Nanobody substitutions against a Foxunavirus HK97 gp10 family protein

The starting design is a 118-residue nanobody (VHH) that sits against the helices and loops of an HK97 gp10 family phage protein from Foxunavirus.

Target, possibly one domain of the protein: MELKQATPEELDKISMRQIAIDAFHMVVAERQRQIETGRTPQRDALYHMGELGRAAASYAAPKGFRRVGPDNVTPLIWPWGPGTFKSEPQTVDGRLGELAKAGALVLAEMERLLLTKS

Starting design: QVQLVESGGGLVQAGGSLRLSCAASGSITSLDAMGWYRQAPGKQRDFLAVISLSGSTNYADSVKGRFTISRDNAKNTAYLQMNSLKVEDTAVYYCAAVSQQSPDDLYWGQGTQVTVSS

Folding the sequences together gives this model.
Amino acid sequence: MELKQATPEELDKISMRQIAIDAFHMVVAERQRQIETGRTPQRDALYHMGELGRAAASYAAPKGFRRVGPDNVTPLIWPWGPGTFKSEPQTVDGRLGELAKAGALVLAEMERLLLTKS
Amino acid sequence: QVQLVESGGGLVQAGGSLRLSCAASGSITSLDAMGWYRQAPGKQRDFLAVISLSGSTNYADSVKGRFTISRDNAKNTAYLQMNSLKVEDTAVYYCAAVSQQSPDDLYWGQGTQVTVSS
Repeated sequence: MELKQATPEELDKISMRQIAIDAFHMVVAERQRQIETGRTPQRDALYHMGELGRAAASYAAPKGFRRVGPDNVTPLIWPWGPGTFKSEPQTVDGRLGELAKAGALVLAEMERLLLTKS
Repeated sequence: QVQLVESGGGLVQAGGSLRLSCAASGSITSLDAMGWYRQAPGKQRDFLAVISLSGSTNYADSVKGRFTISRDNAKNTAYLQMNSLKVEDTAVYYCAAVSQQSPDDLYWGQGTQVTVSS
């Protein structure tokens, strides 16, 4: 049975699914990077005061909506020292990088909570 | 640099109690949460309990009601009171701490052996 050529509409649907897959892969890749650098769910159990969620919120908000501290960069809700928040240019690529970090930090908090339940 | 030194481990009969201490020294001004983990031979290091600088606590379900974490901030020391000990609690117990300055700051003690005999 020969493979039929995709219609323009079918190619558009495949393209939209690939965009969704690419976004998920960016978040998962960032979460994997965090784990490989030692930010495992076991270690994250020490962050029971909402640090991971506050860090996620810091990256999710675009720069213009951040209430920042004295360095004019680090959001007030950021849980660690000023030099540890990695602000990016508010270009498409910079925002994708920040949003990948936000998504990975949400995953880390979820993993921490799930480990505590078991 | 931060040093964590555990003490108070030893041999105890099932049903007994033991109190562990973890003294922090060195560059401790930004030290935040302190916690306890344990590792039995051939197993992963498991989270047990954490206490924040403000005194807020969280516990793994496996030790709730039997173990109590506390902290003396003037001495920079955390304690783990372990009651109703079971043979399954036999492990090396580790103190851990994180700092307010960086999500990369994680400190471990050398561990103290707890052996529960039937």

Numbering is sequential along each chain, with no antibody scheme. The binder's Tyr37, Val50 and Val98 gather around target Leu46, while Ser52, Ser56 and Asn58 in CDR2 cover target His48 and Met49. In CDR3, Gln100 and Gln101 form backbone hydrogen bonds with target Gly81, Pro103 rests on target Arg39, Trp80 and Thr84, and Asp104 makes a salt bridge with the same Arg39.

Structures and outcomes alike are computed: a prediction, not an assay, decides each result. Every step alters the baseline, which is the best binder design so far.

Step 1. Asn58→Thr changes a CDR2 residue lying against target His48. The binder ends up with worse predicted binding, and Asn58 stays. Threonine keeps the contact and adds a hydrogen bond to the histidine, so the contacts do not explain the decline.

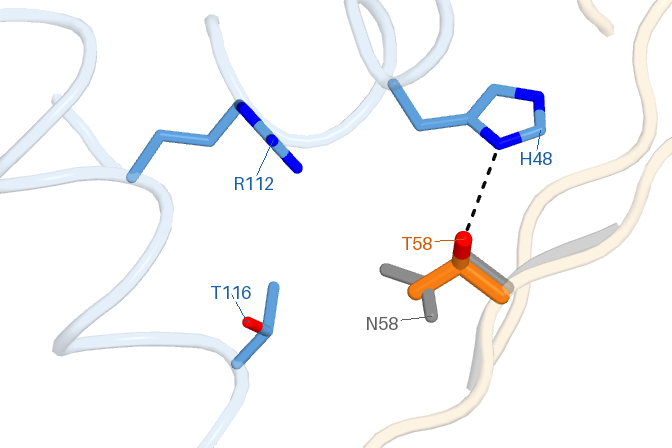
Asn58→Thr near target His48, Arg112 and Thr116, with the old side chain gray, the new one orange and target residues blue. Only one of the repeated predictions is pictured each time, with dashes for its possible hydrogen bonds; the text goes by what most predictions agree on, which may be fewer bonds.

Step 2. Ser56→Thr alters a CDR2 residue that touches target Met49 and hydrogen-bonds through its backbone to target His48. The model expects essentially unaltered binding, and the baseline stands. Threonine preserves both interactions, which suggests that its extra methyl group fits but adds little.

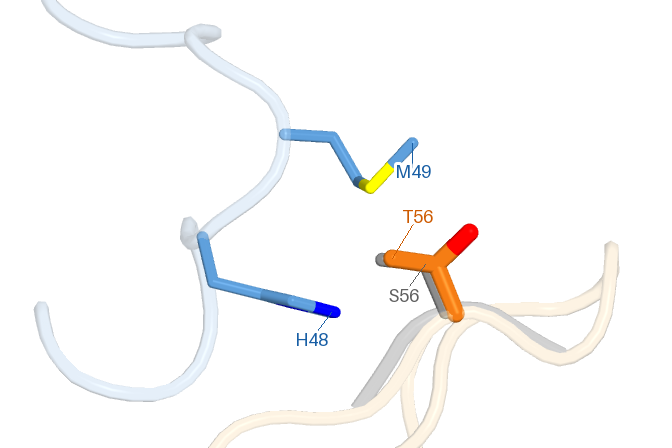
Ser56→Thr beside target His48 and Met49.

Step 3. Leu106→Phe replaces a CDR3 side chain resting on target Arg43. The binder is predicted to hold the target more tightly, and this becomes the baseline. The ring reaches both Arg43 and Leu46 on the target, probably burying more nonpolar helix surface. That apparently outweighs the losses nearby: binder Asp104 gives up its salt bridge, and binder Pro103 loses its contact with target Arg39 and its backbone hydrogen bond to target Arg43.

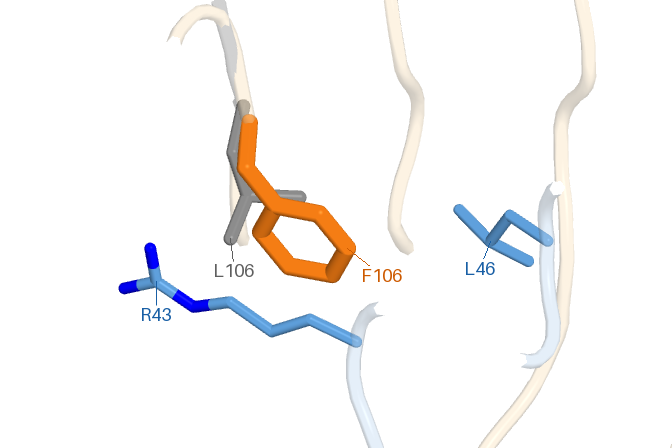
Leu106→Phe beside target Arg43 and Leu46.

Step 4. Ser102→Lys lengthens a CDR3 residue that only grazes target Tyr47, Trp80 and Thr84. By prediction, the mutant should bind less avidly than the baseline, and it is dropped. Lysine engages those residues no more closely, and binder Gln100 loses its backbone bond to target Gly81. The long, charged side chain may unsettle the loop while offering nothing in return.

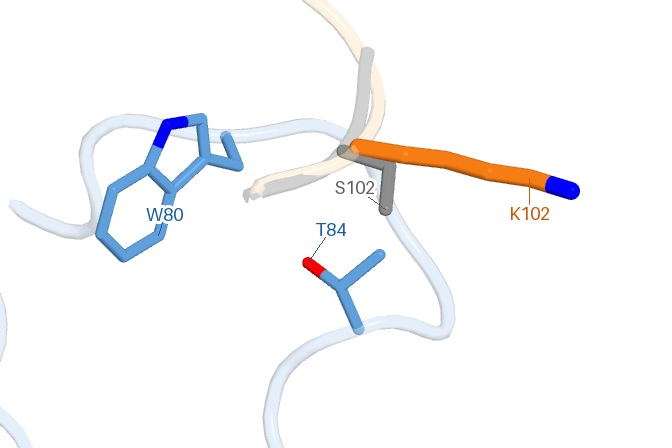
Ser102→Lys near target Trp80 and Thr84.

Step 5. Ser56→Phe replaces a serine that, in this baseline, touches target Met49 and hydrogen-bonds to target His48 through both backbone and side chain. Predicted binding ends up far worse, so serine stays. Phenylalanine lies against the histidine but makes neither bond. Binder Ala33 gains a contact with target Leu46, while binder positions 52 and 56 both lose target Met49. The ring is probably too large for CDR2 to sit closely.

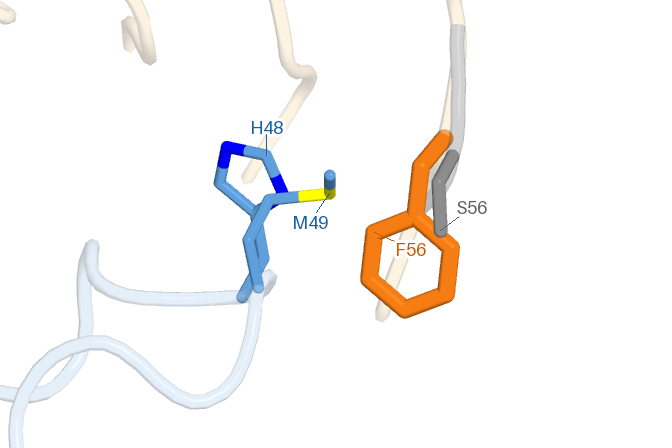
Ser56→Phe beside target His48 and Met49.

Step 6. Ser30→Thr changes a CDR1 residue with no consistent target contact. The model expects much the same binding, and the substitution is not kept. Threonine finds no partner either, which is likely why it matters so little.

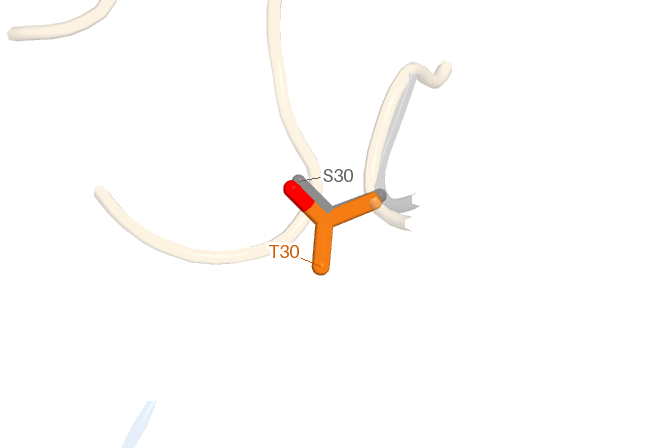
Ser30→Thr, with no target residue near enough to draw.

Step 7. Gly35→Lys/Ser52→Pro/Gln101→Leu alters all three CDRs. Gly35 lightly brushes target Leu46, Ser52 rests on target Met49, and the Gln101 backbone bonds to target Gly81. The predicted hold is far looser than the baseline's, and the set is discarded. The variant cannot be placed reliably on the target. Lysine may crowd the interface or proline may distort CDR2, but their effects cannot be separated.

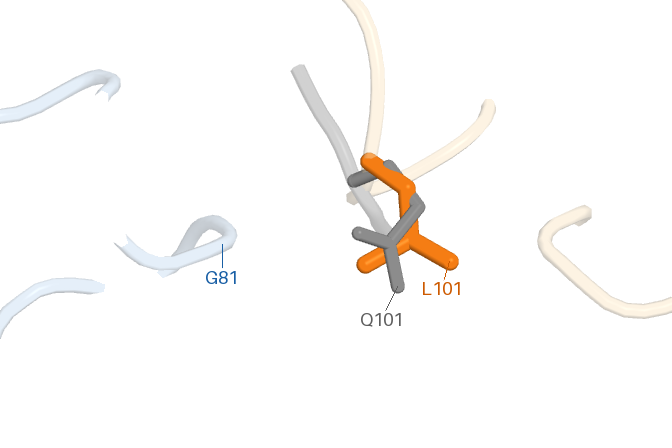
Gln101→Leu near target Gly81, with the variant laid onto the earlier design's pose.

Step 8. Asn58→Thr again replaces the asparagine against target His48, now with binder Phe106 present. The mutant is expected to bind about as the baseline does and is not adopted. Threonine hydrogen-bonds to the histidine while binder Ser56 loses its backbone bond to it, so the gain and loss may cancel.

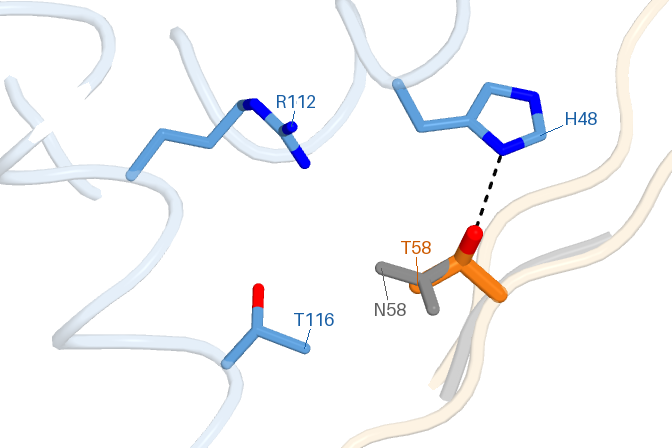
Asn58→Thr with target His48, Arg112 and Thr116.

Step 9. Ala33→Ser/Ala96→Leu/Phe106→Trp changes two alanines at the fringe of target Leu46, along with the ring covering target Arg43 and Leu46. The binder ends up far worse in computed binding, and none of the three is kept. No dependable bound arrangement emerges. Two enlarged side chains could overfill the space around that leucine, though no single substitution can be blamed.

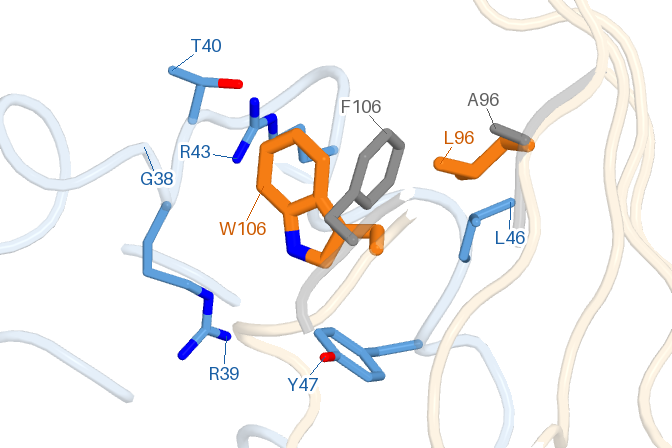
Phe106→Trp and Ala96→Leu, overlaid on the earlier design's pose, near target Arg39, Arg43, Leu46 and Tyr47.

Step 10. Ser52→Val/Ser54→Met/Asp104→Tyr replaces a serine resting on target Met49, another just skimming it, and an aspartate that now lacks a steady partner. The model expects greatly diminished binding, so the baseline stands. The binder's position is too uncertain for contacts to explain this. One possibility is that CDR2 needs small polar residues beside the methionine.

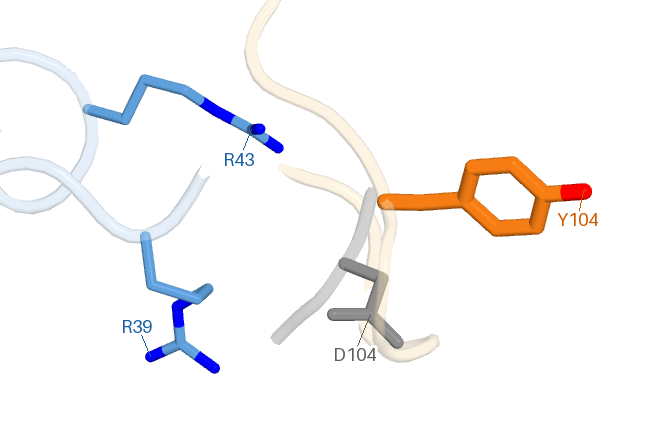
Asp104→Tyr near target Arg39 and Arg43.

Step 11. Ala33→Asn puts an amide at a CDR1 position that scarcely reaches target Leu46. The binder is predicted to hold on about as tightly as the baseline, which stays as it is. Asparagine hydrogen-bonds to target Glu51 and the backbone of target Leu46. These bonds may only repay the cost of stripping water from the polar groups.

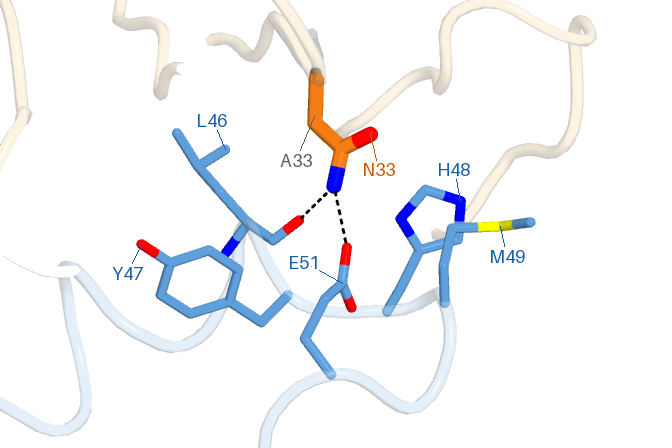
Ala33→Asn among target Leu46, Tyr47, His48, Met49 and Glu51.

Step 12. Gln100→Thr shortens a CDR3 residue whose backbone pairs with that of target Gly81. In the model, the mutant should bind much as the baseline does, and it is not retained. The pairing survives, plausibly because it needs no particular side chain. Binder Arg45 gains a backbone bond to target Gln42, to no evident benefit.

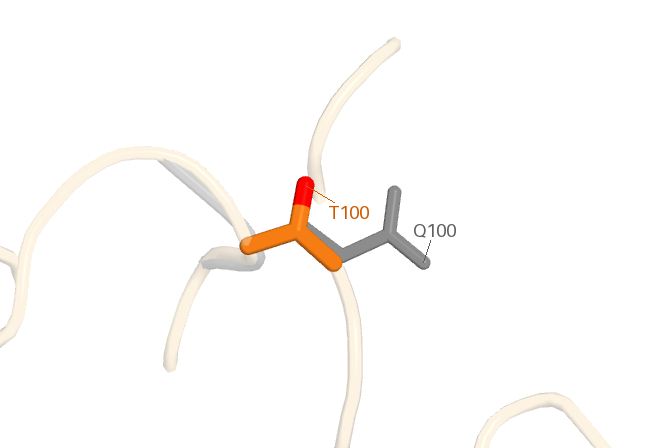
Gln100→Thr, with no target residue close enough to show.

Step 13. Ala33→Asn/Ser99→Thr/Gln100→Thr changes two residues in marginal contact with target Leu46 and Trp80, respectively, and one bonded to target Gly81. Predicted binding ends up better, and all three enter the baseline. Asn33 bonds to target Glu51 and the Leu46 backbone, Thr99 still only grazes the tryptophan, and Thr100 keeps the backbone pairing. Adjacent β-branched threonines might steady CDR3. However, Ser99→Thr is never tested alone and the other two are neutral singly, so the credit belongs to the combination.

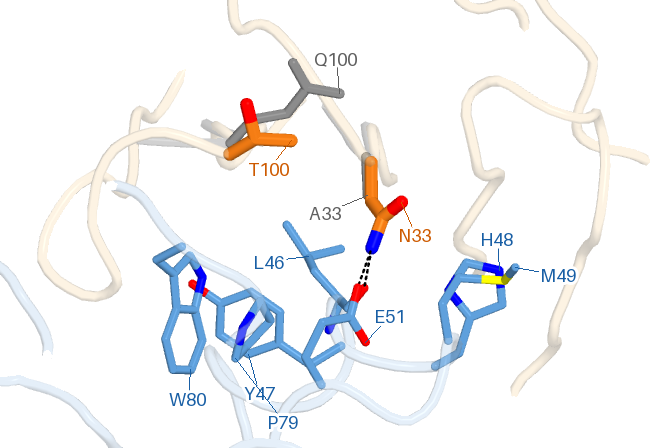
Ala33→Asn and Gln100→Thr with target residues including Leu46, Glu51, Pro79 and Trp80.

Step 14. Ser56→Glu/Val98→Tyr/Thr100→Asn alters the serine on target His48 and Met49, the valine on target Leu46 and Tyr47, and the threonine paired with target Gly81. The model expects sharply diminished binding, and the set is rejected. It finds no trustworthy placement for the variant. Tyrosine may be too bulky for the valine's site, or glutamate may suit CDR2 poorly, but neither is tested separately.

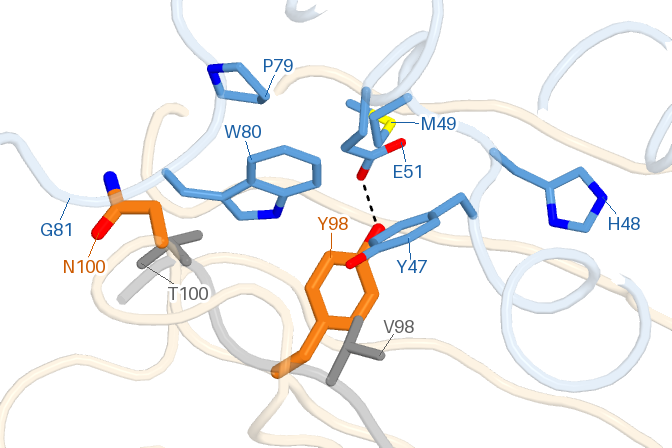
Val98→Tyr and Thr100→Asn with target residues including Tyr47, Glu51, Trp80 and Gly81.

Step 15. Ser56→Thr recurs on the current baseline, where the serine still meets target His48 and Met49. The modelled hold is about as tight as before, and serine remains. Both interactions persist, as in step 2. The position appears to accept a small hydroxyl-bearing residue much more readily than phenylalanine.

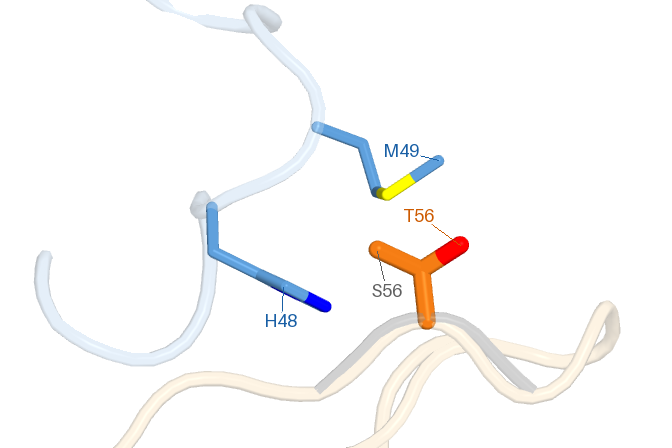
Ser56→Thr next to target His48 and Met49.

Step 16. Asn58→Thr once more replaces the residue lying on target His48. The mutant is predicted to bind about as avidly as the baseline and is not carried forward. Threonine adds its hydrogen bond to the histidine, and the backbone of binder Arg45 bonds to target Gln42. On three backgrounds, then, the extra bond to the histidine brings no predicted gain.

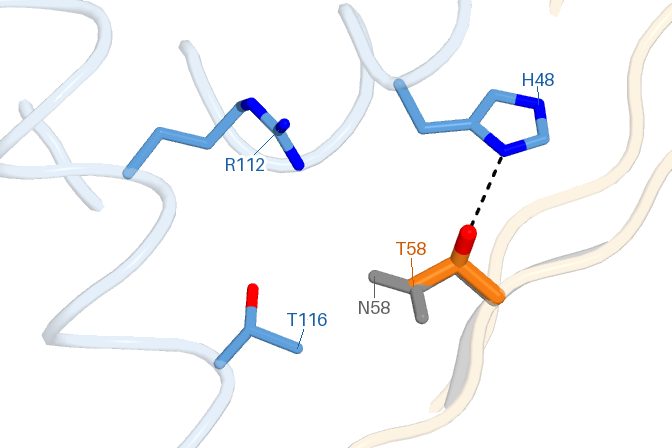
Asn58→Thr alongside target His48, Arg112 and Thr116.

Step 17. Asn33→Ser removes the amide that bonds to target Glu51 and the Leu46 backbone. Computed binding ends up about as good as before, and the baseline keeps Asn33. Serine loses both bonds and only brushes target Leu46 and His48. This suggests that those bonds are not the main source of the gain in step 13.

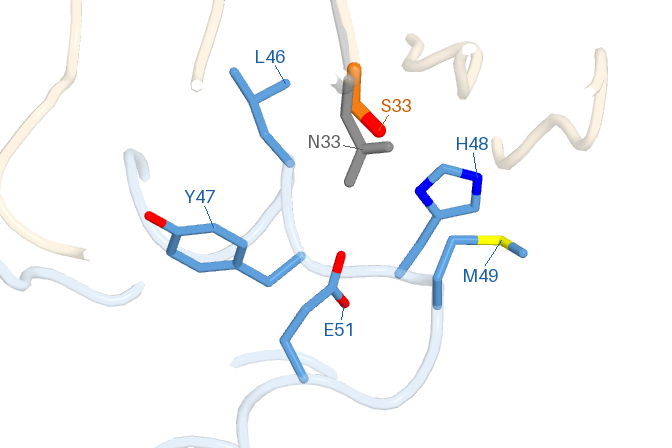
Asn33→Ser among target Leu46, Tyr47, His48, Met49 and Glu51.

Step 18. Gly55→Leu adds a side chain at a CDR2 position with no lasting target contact. The model expects binding to be largely unaltered, and glycine stays. Leucine makes no steady contact either, so it probably faces solvent.

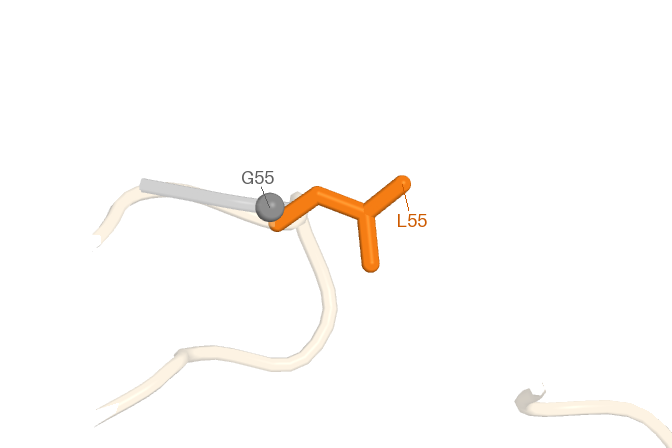
Gly55→Leu, with no target residue within drawing range.

Step 19. Gly35→Phe/Val50→Tyr/Ser52→Ile enlarges a glycine at the edge of target Leu46, a valine against target Leu46 and His48, and a serine on target Met49. The binder is predicted to hold on far more loosely, and the baseline is unchanged. Its placement is unreliable, so new contacts cannot be assigned. The combined bulk plausibly leaves too little room for this stretch of the target.

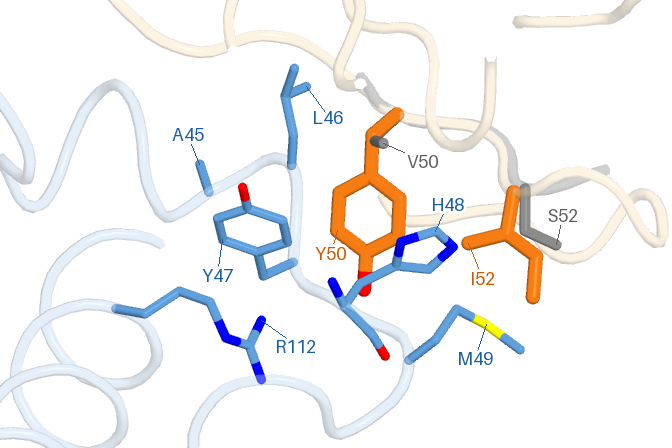
Val50→Tyr and Ser52→Ile, superposed on the earlier design's pose, near target residues including Leu46, His48 and Met49.

The best design overall comes from step 13 and carries Ala33→Asn/Ser99→Thr/Gln100→Thr/Leu106→Phe. Its predicted binding is far better than the starting design's, and its interface is modelled with confidence.

Final design: QVQLVESGGGLVQAGGSLRLSCAASGSITSLDNMGWYRQAPGKQRDFLAVISLSGSTNYADSVKGRFTISRDNAKNTAYLQMNSLKVEDTAVYYCAAVTTQSPDDFYWGQGTQVTVSS

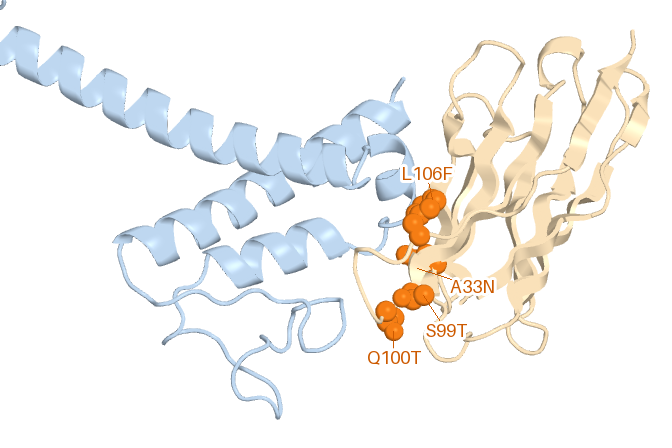
The final complex, with the target pale blue, the binder pale orange and side chains that differ from the start as orange spheres.

The predictions favor a closely fitted, largely nonpolar surface around target Leu46, built from binder Tyr37, Val50, Val98 and Phe106, with binder Phe47 on target Ala45 and Thr116. Phenylalanine at 106 is the only substitution that helps on its own, and it does so even as a salt bridge is lost.

Against target His48 and Met49, they favor a compact, polar CDR2, with serine or threonine at 56 and no advantage in swapping Asn58 for threonine. Binder Ser52 is worth keeping, although it is only ever changed alongside other residues. In CDR3, the favored arrangement keeps the backbones of 100 and 101 paired with target Gly81, and Pro103 on target Trp80 and Thr84. Threonines at binder 99 and 100 help in combination with Asn33, where serine serves about as well.

The predictions argue against phenylalanine at binder 56, lysine at 102, and sets of substitutions that add bulk around target Leu46 through Met49. They give little reward for extra side-chain hydrogen bonds alone, or for changes at binder 30 and 55, which make no steady contact with the target.